Side-chain replacements in a nanobody against a bacterial ABM domain protein

The surface this nanobody covers on its target, a bacterial ABM domain-containing protein, is made of strands, helices and loops. It mixes aromatic and aliphatic side chains with polar and charged ones. All structures and effects described here come from a structural model, so they are plausible predictions that no measurement has checked.

Target sequence: MFIVANRIPVAVDWQDEFENRFRQRVGQIDQQAGFVSMQILKPVSEGAPYIVFTSWQDEAAFEAWVQSEGFKLSHQNPLPKEAFTGRPMIEKHQVVIST

Starting nanobody: QVQLVESGGALVQPGGSLRLSCAASGFTVSDYTMRWYRQAPGKEREWVAAIGSSSGVITYEDSVKGRFTISRDDARNTVYLQMNSLKPEDTAVYYCAALDYSLIYVFLSEDDYDHWGQGTQVTVSS

The predicted pose of the binder on its target:
């Protein structure tokens, strides 16, 4: 199982709109072949970023999503740059232990 | 410094072939989704082909499928577009781009999260 975690620093005034964009996208990514799950993690620690945490059957499934029409459509209604307070960071992981 | 330099654009007859190159510096092409785009005069820039990072997943726009081949040479840090059976409607400036994965899910426009080359002109006419 392949994990993609994107750490996104979202400005406080934009947090509700950021979350709403994911609610509006239900039925796009979750219909992608090889998609397992998506969790949007809101920070509880001061200064911590949001995490968009996605699970995929393998890296090829994630890459097929990145190249898909659904991915392209998700970027046709951008938020203003002021919604973000710093540079996002992405991490890719292979699950090696699961209980 | 992140740079992408396209080359190989030329004037060619219908039915001809051409190979475009995209040499990258300042980053490793196998860490990115690499894409070819094209823009014909007076038209919006359109996606042509993509090759995934380490997975090597490849996709093509329907009108070029079977005629164009994207490939990657990791040792030369270079991406190629082999274009066969060229048609007048393939006339465009061809751009190489690298997707910055850190900006996915950030809801920014495509221009804000790709690294772009300068473009190379392909002209197909008799």
């Amino acid at each position: 199982m392949f994990i993609v975690a994107n750490r996104i620093p979202v400005a406080v005034d934009w947090q509700d709109e950021f979350e709403n964009r994911f609610r509006q996208r239900v039925g796009q990514i979750d219909q992608q072949a090889g998609f397992v799950s998506m969790q949007i993690l809101k920070p509880v620690s001061e200064g911590a970023p949001y995490i968009v945490f996605t699970s995929w059957q393998d890296e090829a499934a994630f890459e097929a999503w990145v190249q898909s029409e659904g991915f392209k459509l998700s970027h046709q209604n951008p938020l203003p740059k002021e919604a973000f307070t710093g540079r996002p960071m992405i991490e890719k992981h292979q699950v090696v232990i699961s209980t | 410094q992140v740079q992408l330099v396209e080359s190989g654009g030329a004037l060619v007859q219908p039915g001809g072939s051409l190979r475009l190159s995209c040499a990258a510096s300042g980053f490793t092409v196998s860490d990115y989704t690499m894409r070819w785009y094209r823009q014909a005069p007076g038209k919006e820039r359109e996606w042509v082909a993509a090759i995934g990072s380490s997975s090597g997943v490849i996709t093509y726009e329907d009108s070029v499928k079977g005629r164009f081949t994207i490939s990657r040479d990791d040792a030369r840090n270079t991406v190629y577009l082999q274009m066969n059976s060229l048609k007048p409607e393939d006339t465009a400036v061809y751009y190489c781009a690298a997707l910055d994965y850190s900006l996915i899910y950030v809801f920014l426009s495509e221009d804000d999260y790709d690294h772009w080359g300068q473009g190379t002109q392909v002209t197909v006419s008799s």

Residues are numbered sequentially along each chain, without an antibody numbering scheme. Each step alters the parent, meaning the best design so far, and all replacements are in the binder.

Step 1. Leu108Gly removes a CDR3 side chain that rests against target Lys81 and Phe84. Would this be a gain or a loss for binding?

Prediction: A loss, and the parent stays. The variant cannot be placed reliably on the target. Glycine probably gives up useful nonpolar contact and loosens the loop.

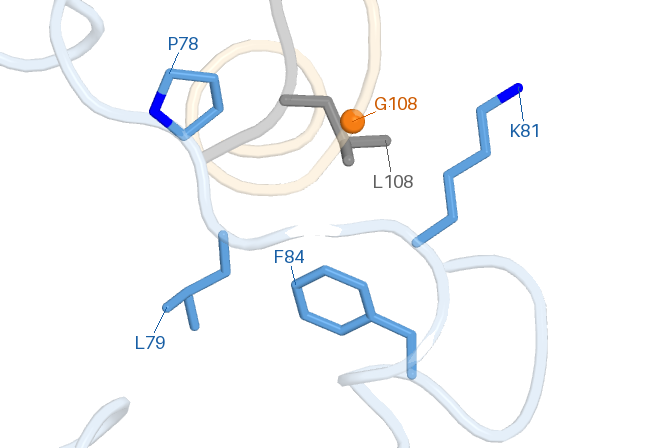
Leu108Gly, with the old side chain in gray, the new residue in orange and target Pro78, Leu79, Lys81 and Phe84 in blue. The close-ups each come from a single predicted structure, whose polar contacts are dashed; the text counts only contacts that most of the models share.

Step 2. Ile58Thr changes a CDR2 residue that only grazes target Gln67. Is the variant a worse binder than the parent?

Prediction: Yes, it is expected to bind worse and is set aside. No dependable complex emerges, and so faint an original contact does not explain the decline.

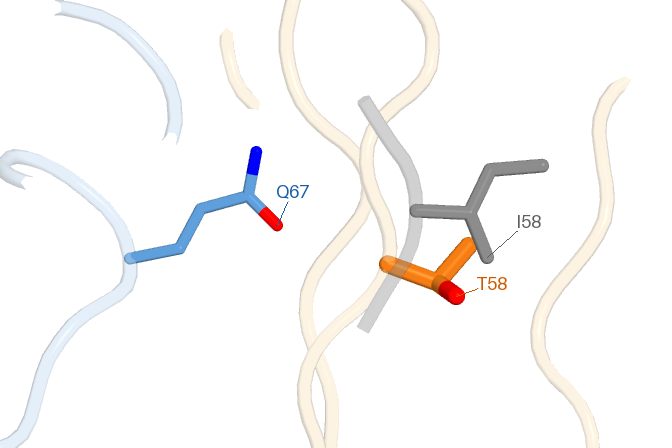
Ile58Thr beside target Gln67.

Step 3. Ser55Asn enlarges a CDR2 residue lying against target Glu59. Is the effect on affinity enhancing, neutral or detrimental?

Prediction: Detrimental, so serine stays. The new geometry is uncertain, though the larger amide may fit poorly in this part of the loop.

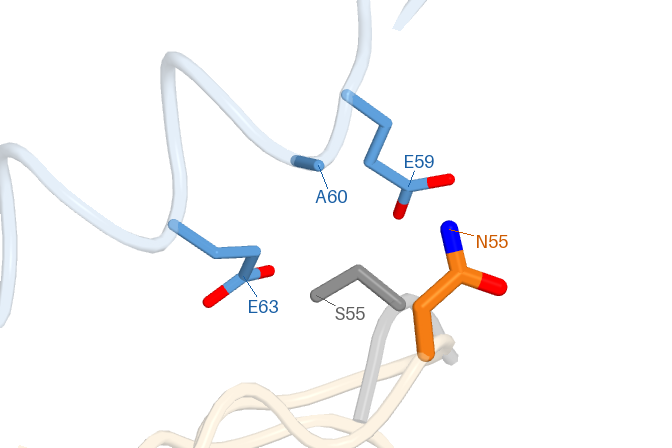
Ser55Asn near target Glu59, Ala60 and Glu63.

Step 4. Arg35Leu/Gly52Ala/Tyr113Asp alters all three CDRs. Arg35 hydrogen-bonds to the backbone of target Val66, Gly52 brushes target Glu63 and Gln67, and Tyr113 leans on target Phe71. Does the variant lose affinity?

Prediction: Yes, modelled affinity falls, and the variant is dropped with its placement unresolved. Trading an aromatic ring for a charge beside Phe71 could be costly, but the three effects cannot be separated.

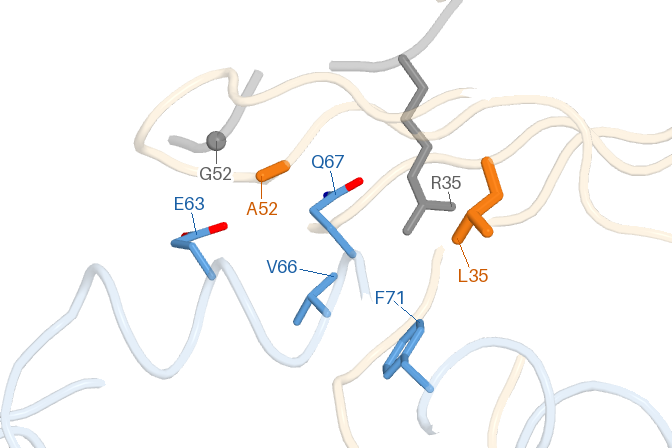
Gly52Ala and Arg35Leu with target Glu63, Val66, Gln67 and Phe71.

Step 5. Ile104Tyr replaces a CDR3 residue that nestles against target Phe62, Phe71 and Ile90 while its backbone hydrogen-bonds to target Asn6. Would skipping this variant mean missing a better binder?

Prediction: No, binding is expected to decline, and isoleucine stays. The model settles on no trustworthy arrangement. Tyrosine may be too long or too polar for this hydrophobic spot.

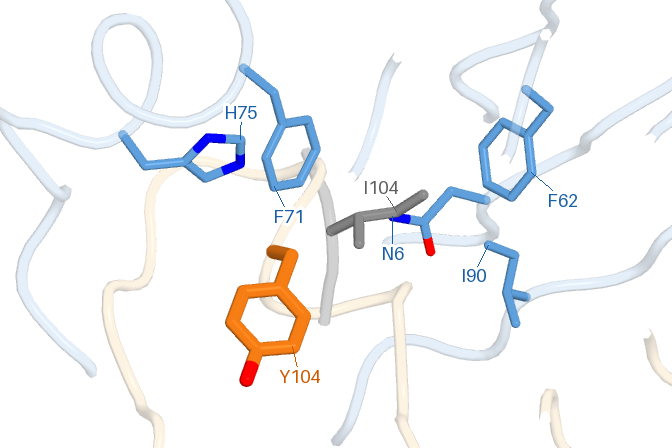
Ile104Tyr among target Asn6, Phe62, Phe71, His75 and Ile90.

Step 6. Ser102Asp adds a charge to CDR3, where serine touches target Pro88 and Ile90 and bonds through its backbone to target Asn6. Is this a gain or a loss for binding?

Prediction: Neither one, so the parent is retained. Aspartate forms a salt bridge with target Arg87, touches Met89 and hydrogen-bonds to the Ile90 backbone. However, binder Ile104, Tyr105 and Leu108 lose contact with target Ile90, Thr54 and Phe84, respectively. The gains and losses seem to cancel.

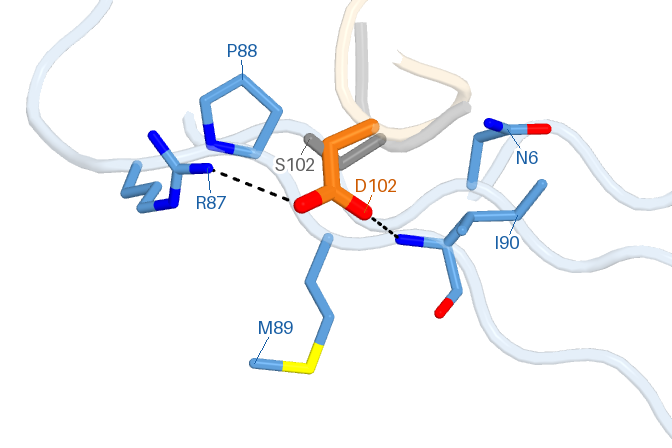
Ser102Asp with target Asn6, Arg87, Pro88, Met89 and Ile90.

Step 7. Arg35Ile/Tyr105Phe/Phe107Val changes the arginine bonded to target Val66 and two CDR3 rings. Tyr105 contacts target Phe22, Ile29, Val52 and Thr54. Phe107 contacts target Phe18, Arg21, Phe22, Arg25 and Leu79, and pairs backbones with Leu79. Does the variant bind worse than the parent?

Prediction: No, it is expected to bind better and becomes the parent. Phe105 sits against target Asn6, Phe22, Val52 and Trp65, while Ile35 has no stable partner and Val107 merely skims target His75 and Pro78. Removing a hydroxyl from largely nonpolar surroundings may help at 105, although this step isolates no replacement.

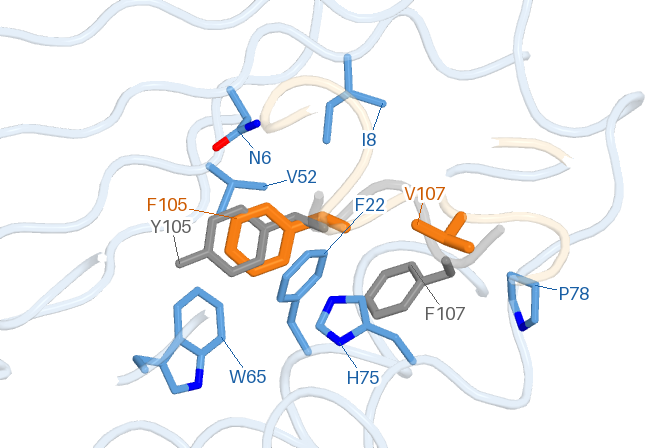
Tyr105Phe and Phe107Val with target Asn6, Phe22, Val52, Trp65, His75 and Pro78.

Step 8. Val107Phe returns a ring where valine hardly reaches target His75 and Pro78. Is the effect on affinity enhancing, neutral or detrimental?

Prediction: Enhancing, and the replacement is carried forward. Phe107 again meets target Phe18, Arg21, Phe22 and Leu79 and recovers the backbone hydrogen bond with Leu79. The ring probably fills space that valine leaves empty, which suggests that step 7 succeeds despite Val107.

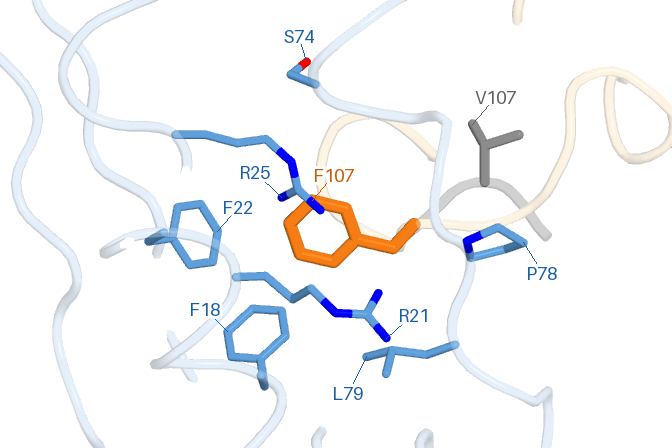
Val107Phe with target Phe18, Arg21, Phe22, Arg25 and Leu79.

Step 9. Thr33Tyr/Phe107Val replaces that same ring, along with a CDR1 threonine that hydrogen-bonds to target Glu63. Does the variant lose affinity?

Prediction: Yes, the computed loss is large, and the parent stands. No reliable complex is available to inspect. Step 8 makes valine a likely contributor, while the effect of Tyr33 remains unknown.

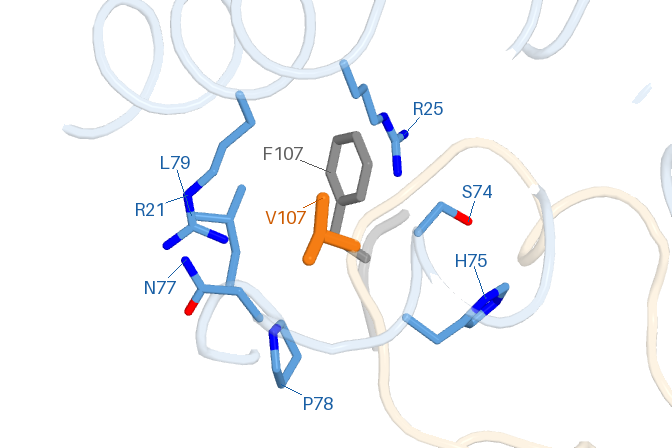
Phe107Val near target Arg21, Arg25, His75, Pro78 and Leu79.

Step 10. Thr33Asn/Phe105Tyr changes the threonine bonded to target Glu63 and adds a hydroxyl to Phe105. That ring now contacts target Asn6, Phe22, Met38, Val52, Thr54 and Trp65, and its backbone bonds to target His75. Would leaving this variant out mean missing a better binder?

Prediction: No, leave it out, as expected binding drops sharply. Asn33 bonds to target Gln67 in place of Glu63, and Tyr105 keeps only Asn6, Phe22 and Val52. The hydroxyl may keep the ring from seating fully, but either replacement could be responsible.

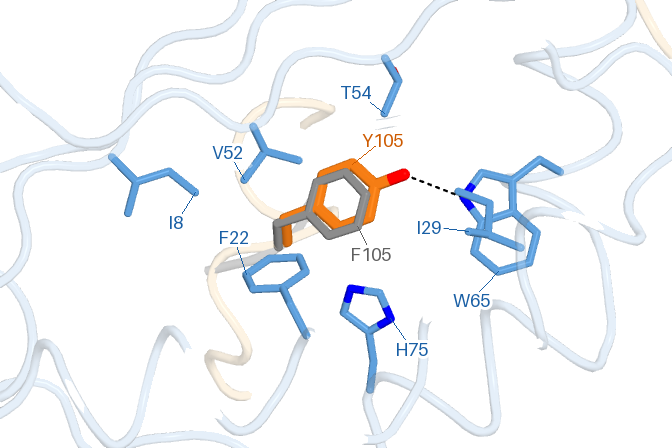
Phe105Tyr among target Phe22, Ile29, Val52, Thr54, Trp65 and His75.

Step 11. In Thr33Arg/Ser55Pro, the outgoing threonine bonds to target Glu63, and the serine now just brushes the same residue. Would the pair be a gain or a loss for binding?

Prediction: A gain, and both enter the parent. Arg33 forms a salt bridge with target Glu63, hydrogen-bonds to its backbone and to Gln67, and lies against Val66. Pro55 only grazes target Glu59, while nearby binder Ser53 gains a hydrogen bond to target Lys92. A long cationic side chain plausibly suits this acidic helix, though proline may also help by shaping CDR2.

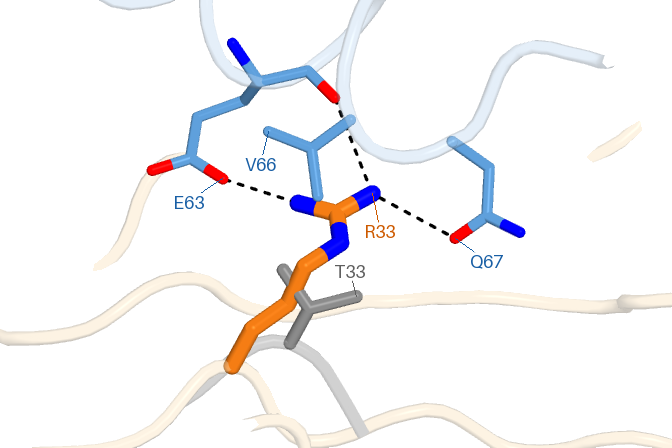
Thr33Arg with target Glu63, Val66 and Gln67.

Step 12. Leu99Asn puts an amide in CDR3 where leucine contacts target Val66 and Phe71. Is the variant a worse binder than the parent?

Prediction: Yes, it is expected to bind far worse and is discarded. Asn99 finds no lasting contact, and binder Tyr101 loses its bond to target Asn6 and its contact with Phe62. Leucine probably both covers a nonpolar patch and supports the loop beyond it.

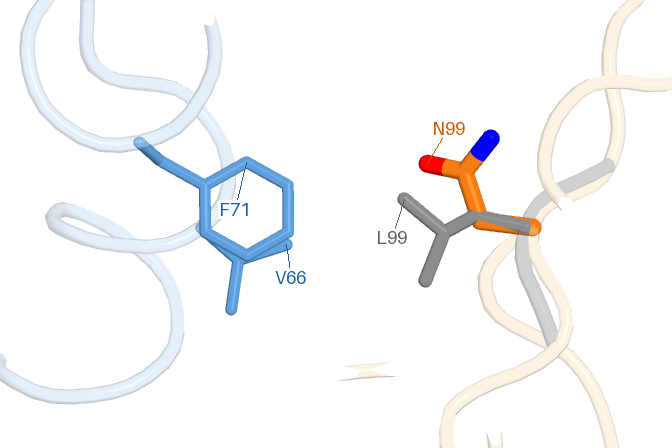
Leu99Asn beside target Val66 and Phe71.

Step 13. Arg33Ser/Leu108Ala shortens the arginine that engages target Glu63, Val66 and Gln67 and the leucine that rests on target Lys81 and Phe84. Is the effect on affinity enhancing, neutral or detrimental?

Prediction: Strongly detrimental, so neither is kept. Ser33 scarcely reaches Glu63 and Gln67, and Ala108 makes only glancing contact with target His75, Pro78 and Leu79. Both seem too short to maintain the old interactions, though their shares of the loss are unknown.

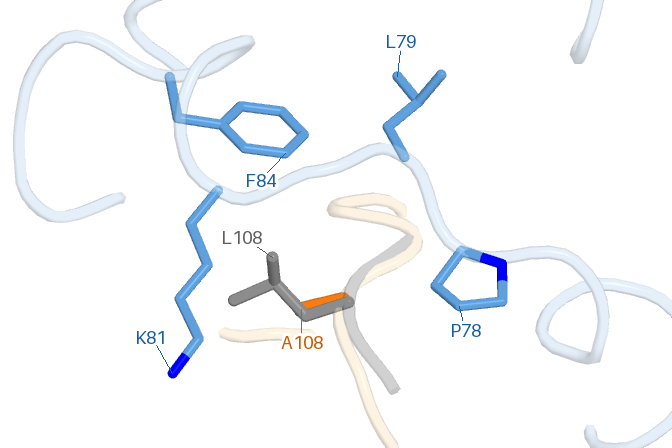
Leu108Ala with target Pro78, Leu79, Lys81 and Phe84.

Step 14. Arg33Asn/Leu99Ile/Phe105Tyr changes the salt-bridge partner of target Glu63, the leucine on target Val66 and Phe71, and the ring beside target Phe22, Met38 and Trp65. Does the variant lose affinity?

Prediction: Yes, modelled affinity falls steeply, and the parent remains. The bound arrangement is unresolved. As in step 10, Asn33 and Tyr105 arrive together, and the altered branching at 99 adds another possible cause.

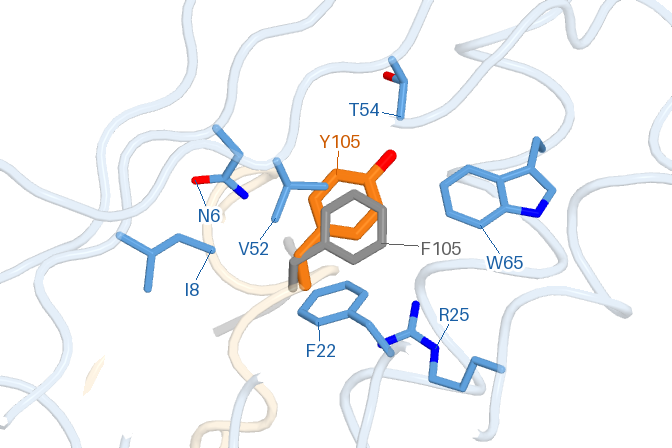
Phe105Tyr with target Asn6, Ile8, Phe22, Val52, Thr54 and Trp65.

Step 15. Ile35Arg restores the starting CDR1 residue where isoleucine lightly touches target Gln67. Would passing over it mean missing a better binder?

Prediction: Yes, it is expected to bind better and becomes the parent. Arginine also only brushes Gln67, so the contacts do not explain the gain. Together with step 8, this points to Tyr105Phe as the likely benefit in step 7, although the backgrounds differ.

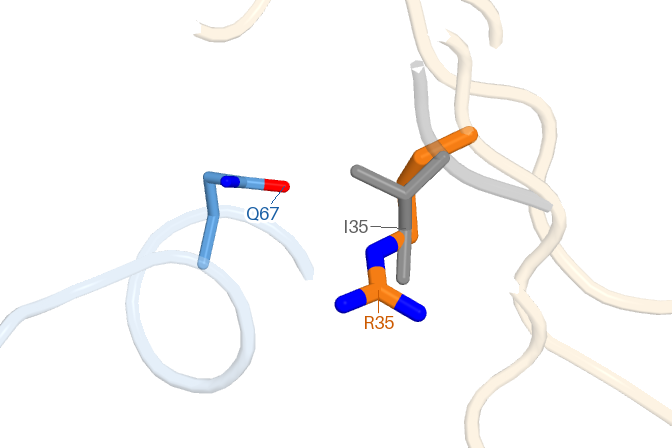
Ile35Arg beside target Gln67.

Step 16. Phe107Ile puts a branched aliphatic side chain in place of the ring against target Phe18, Arg21, Phe22 and Leu79. Would this be a gain or a loss for binding?

Prediction: A large loss, so phenylalanine stays. Isoleucine keeps those partners and the Leu79 backbone bond, and even adds target Arg25 and Pro78. Elsewhere, binder Phe105 trades target Met38 for Ile29, and binder Arg33 and Ile104 lose packing against target Gln67 and Asn6, respectively. These shifts hardly explain so large a drop. Since valine also fares worse here, a large flat ring may simply fit better.

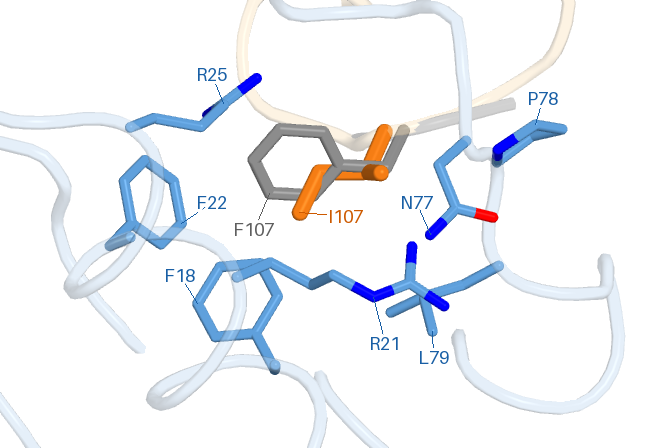
Phe107Ile among target Phe18, Arg21, Phe22, Arg25, Pro78 and Leu79.

The best design overall is the one from step 15, which differs from the start by Thr33Arg/Ser55Pro/Tyr105Phe. It is predicted to bind far better than the start, and its interface is modelled with confidence.

Final nanobody: QVQLVESGGALVQPGGSLRLSCAASGFTVSDYRMRWYRQAPGKEREWVAAIGSSPGVITYEDSVKGRFTISRDDARNTVYLQMNSLKPEDTAVYYCAALDYSLIFVFLSEDDYDHWGQGTQVTVSS

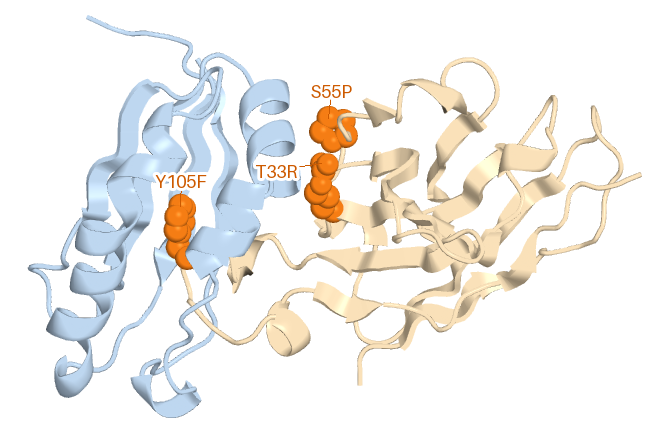
The final complex, with the target in pale blue, the binder in pale orange and the side chains that differ from the start as orange spheres.

Against this target, the predictions favor a largely hydrophobic CDR3 as the core of the interface. They prefer phenylalanine at binder position 107, against target Phe18, Arg21 and Phe22, and probably also at 105, against target Met38, Val52 and Trp65. They favor keeping binder Leu99 and Ile104 on the patch around target Phe71, and Leu108 against target Lys81 and Phe84. Binder Tyr101 and Val106 also line the interface but are never varied.

Along the target helix bearing Glu63 and Gln67, the predictions favor a long, positively charged arginine at binder position 33, introduced only together with Pro55. They also prefer Arg35 and Ile58, for reasons the contacts leave open. The single replacements they advise against are asparagine at 55 or 99, threonine at 58, tyrosine at 104, valine or isoleucine at 107, and glycine at 108.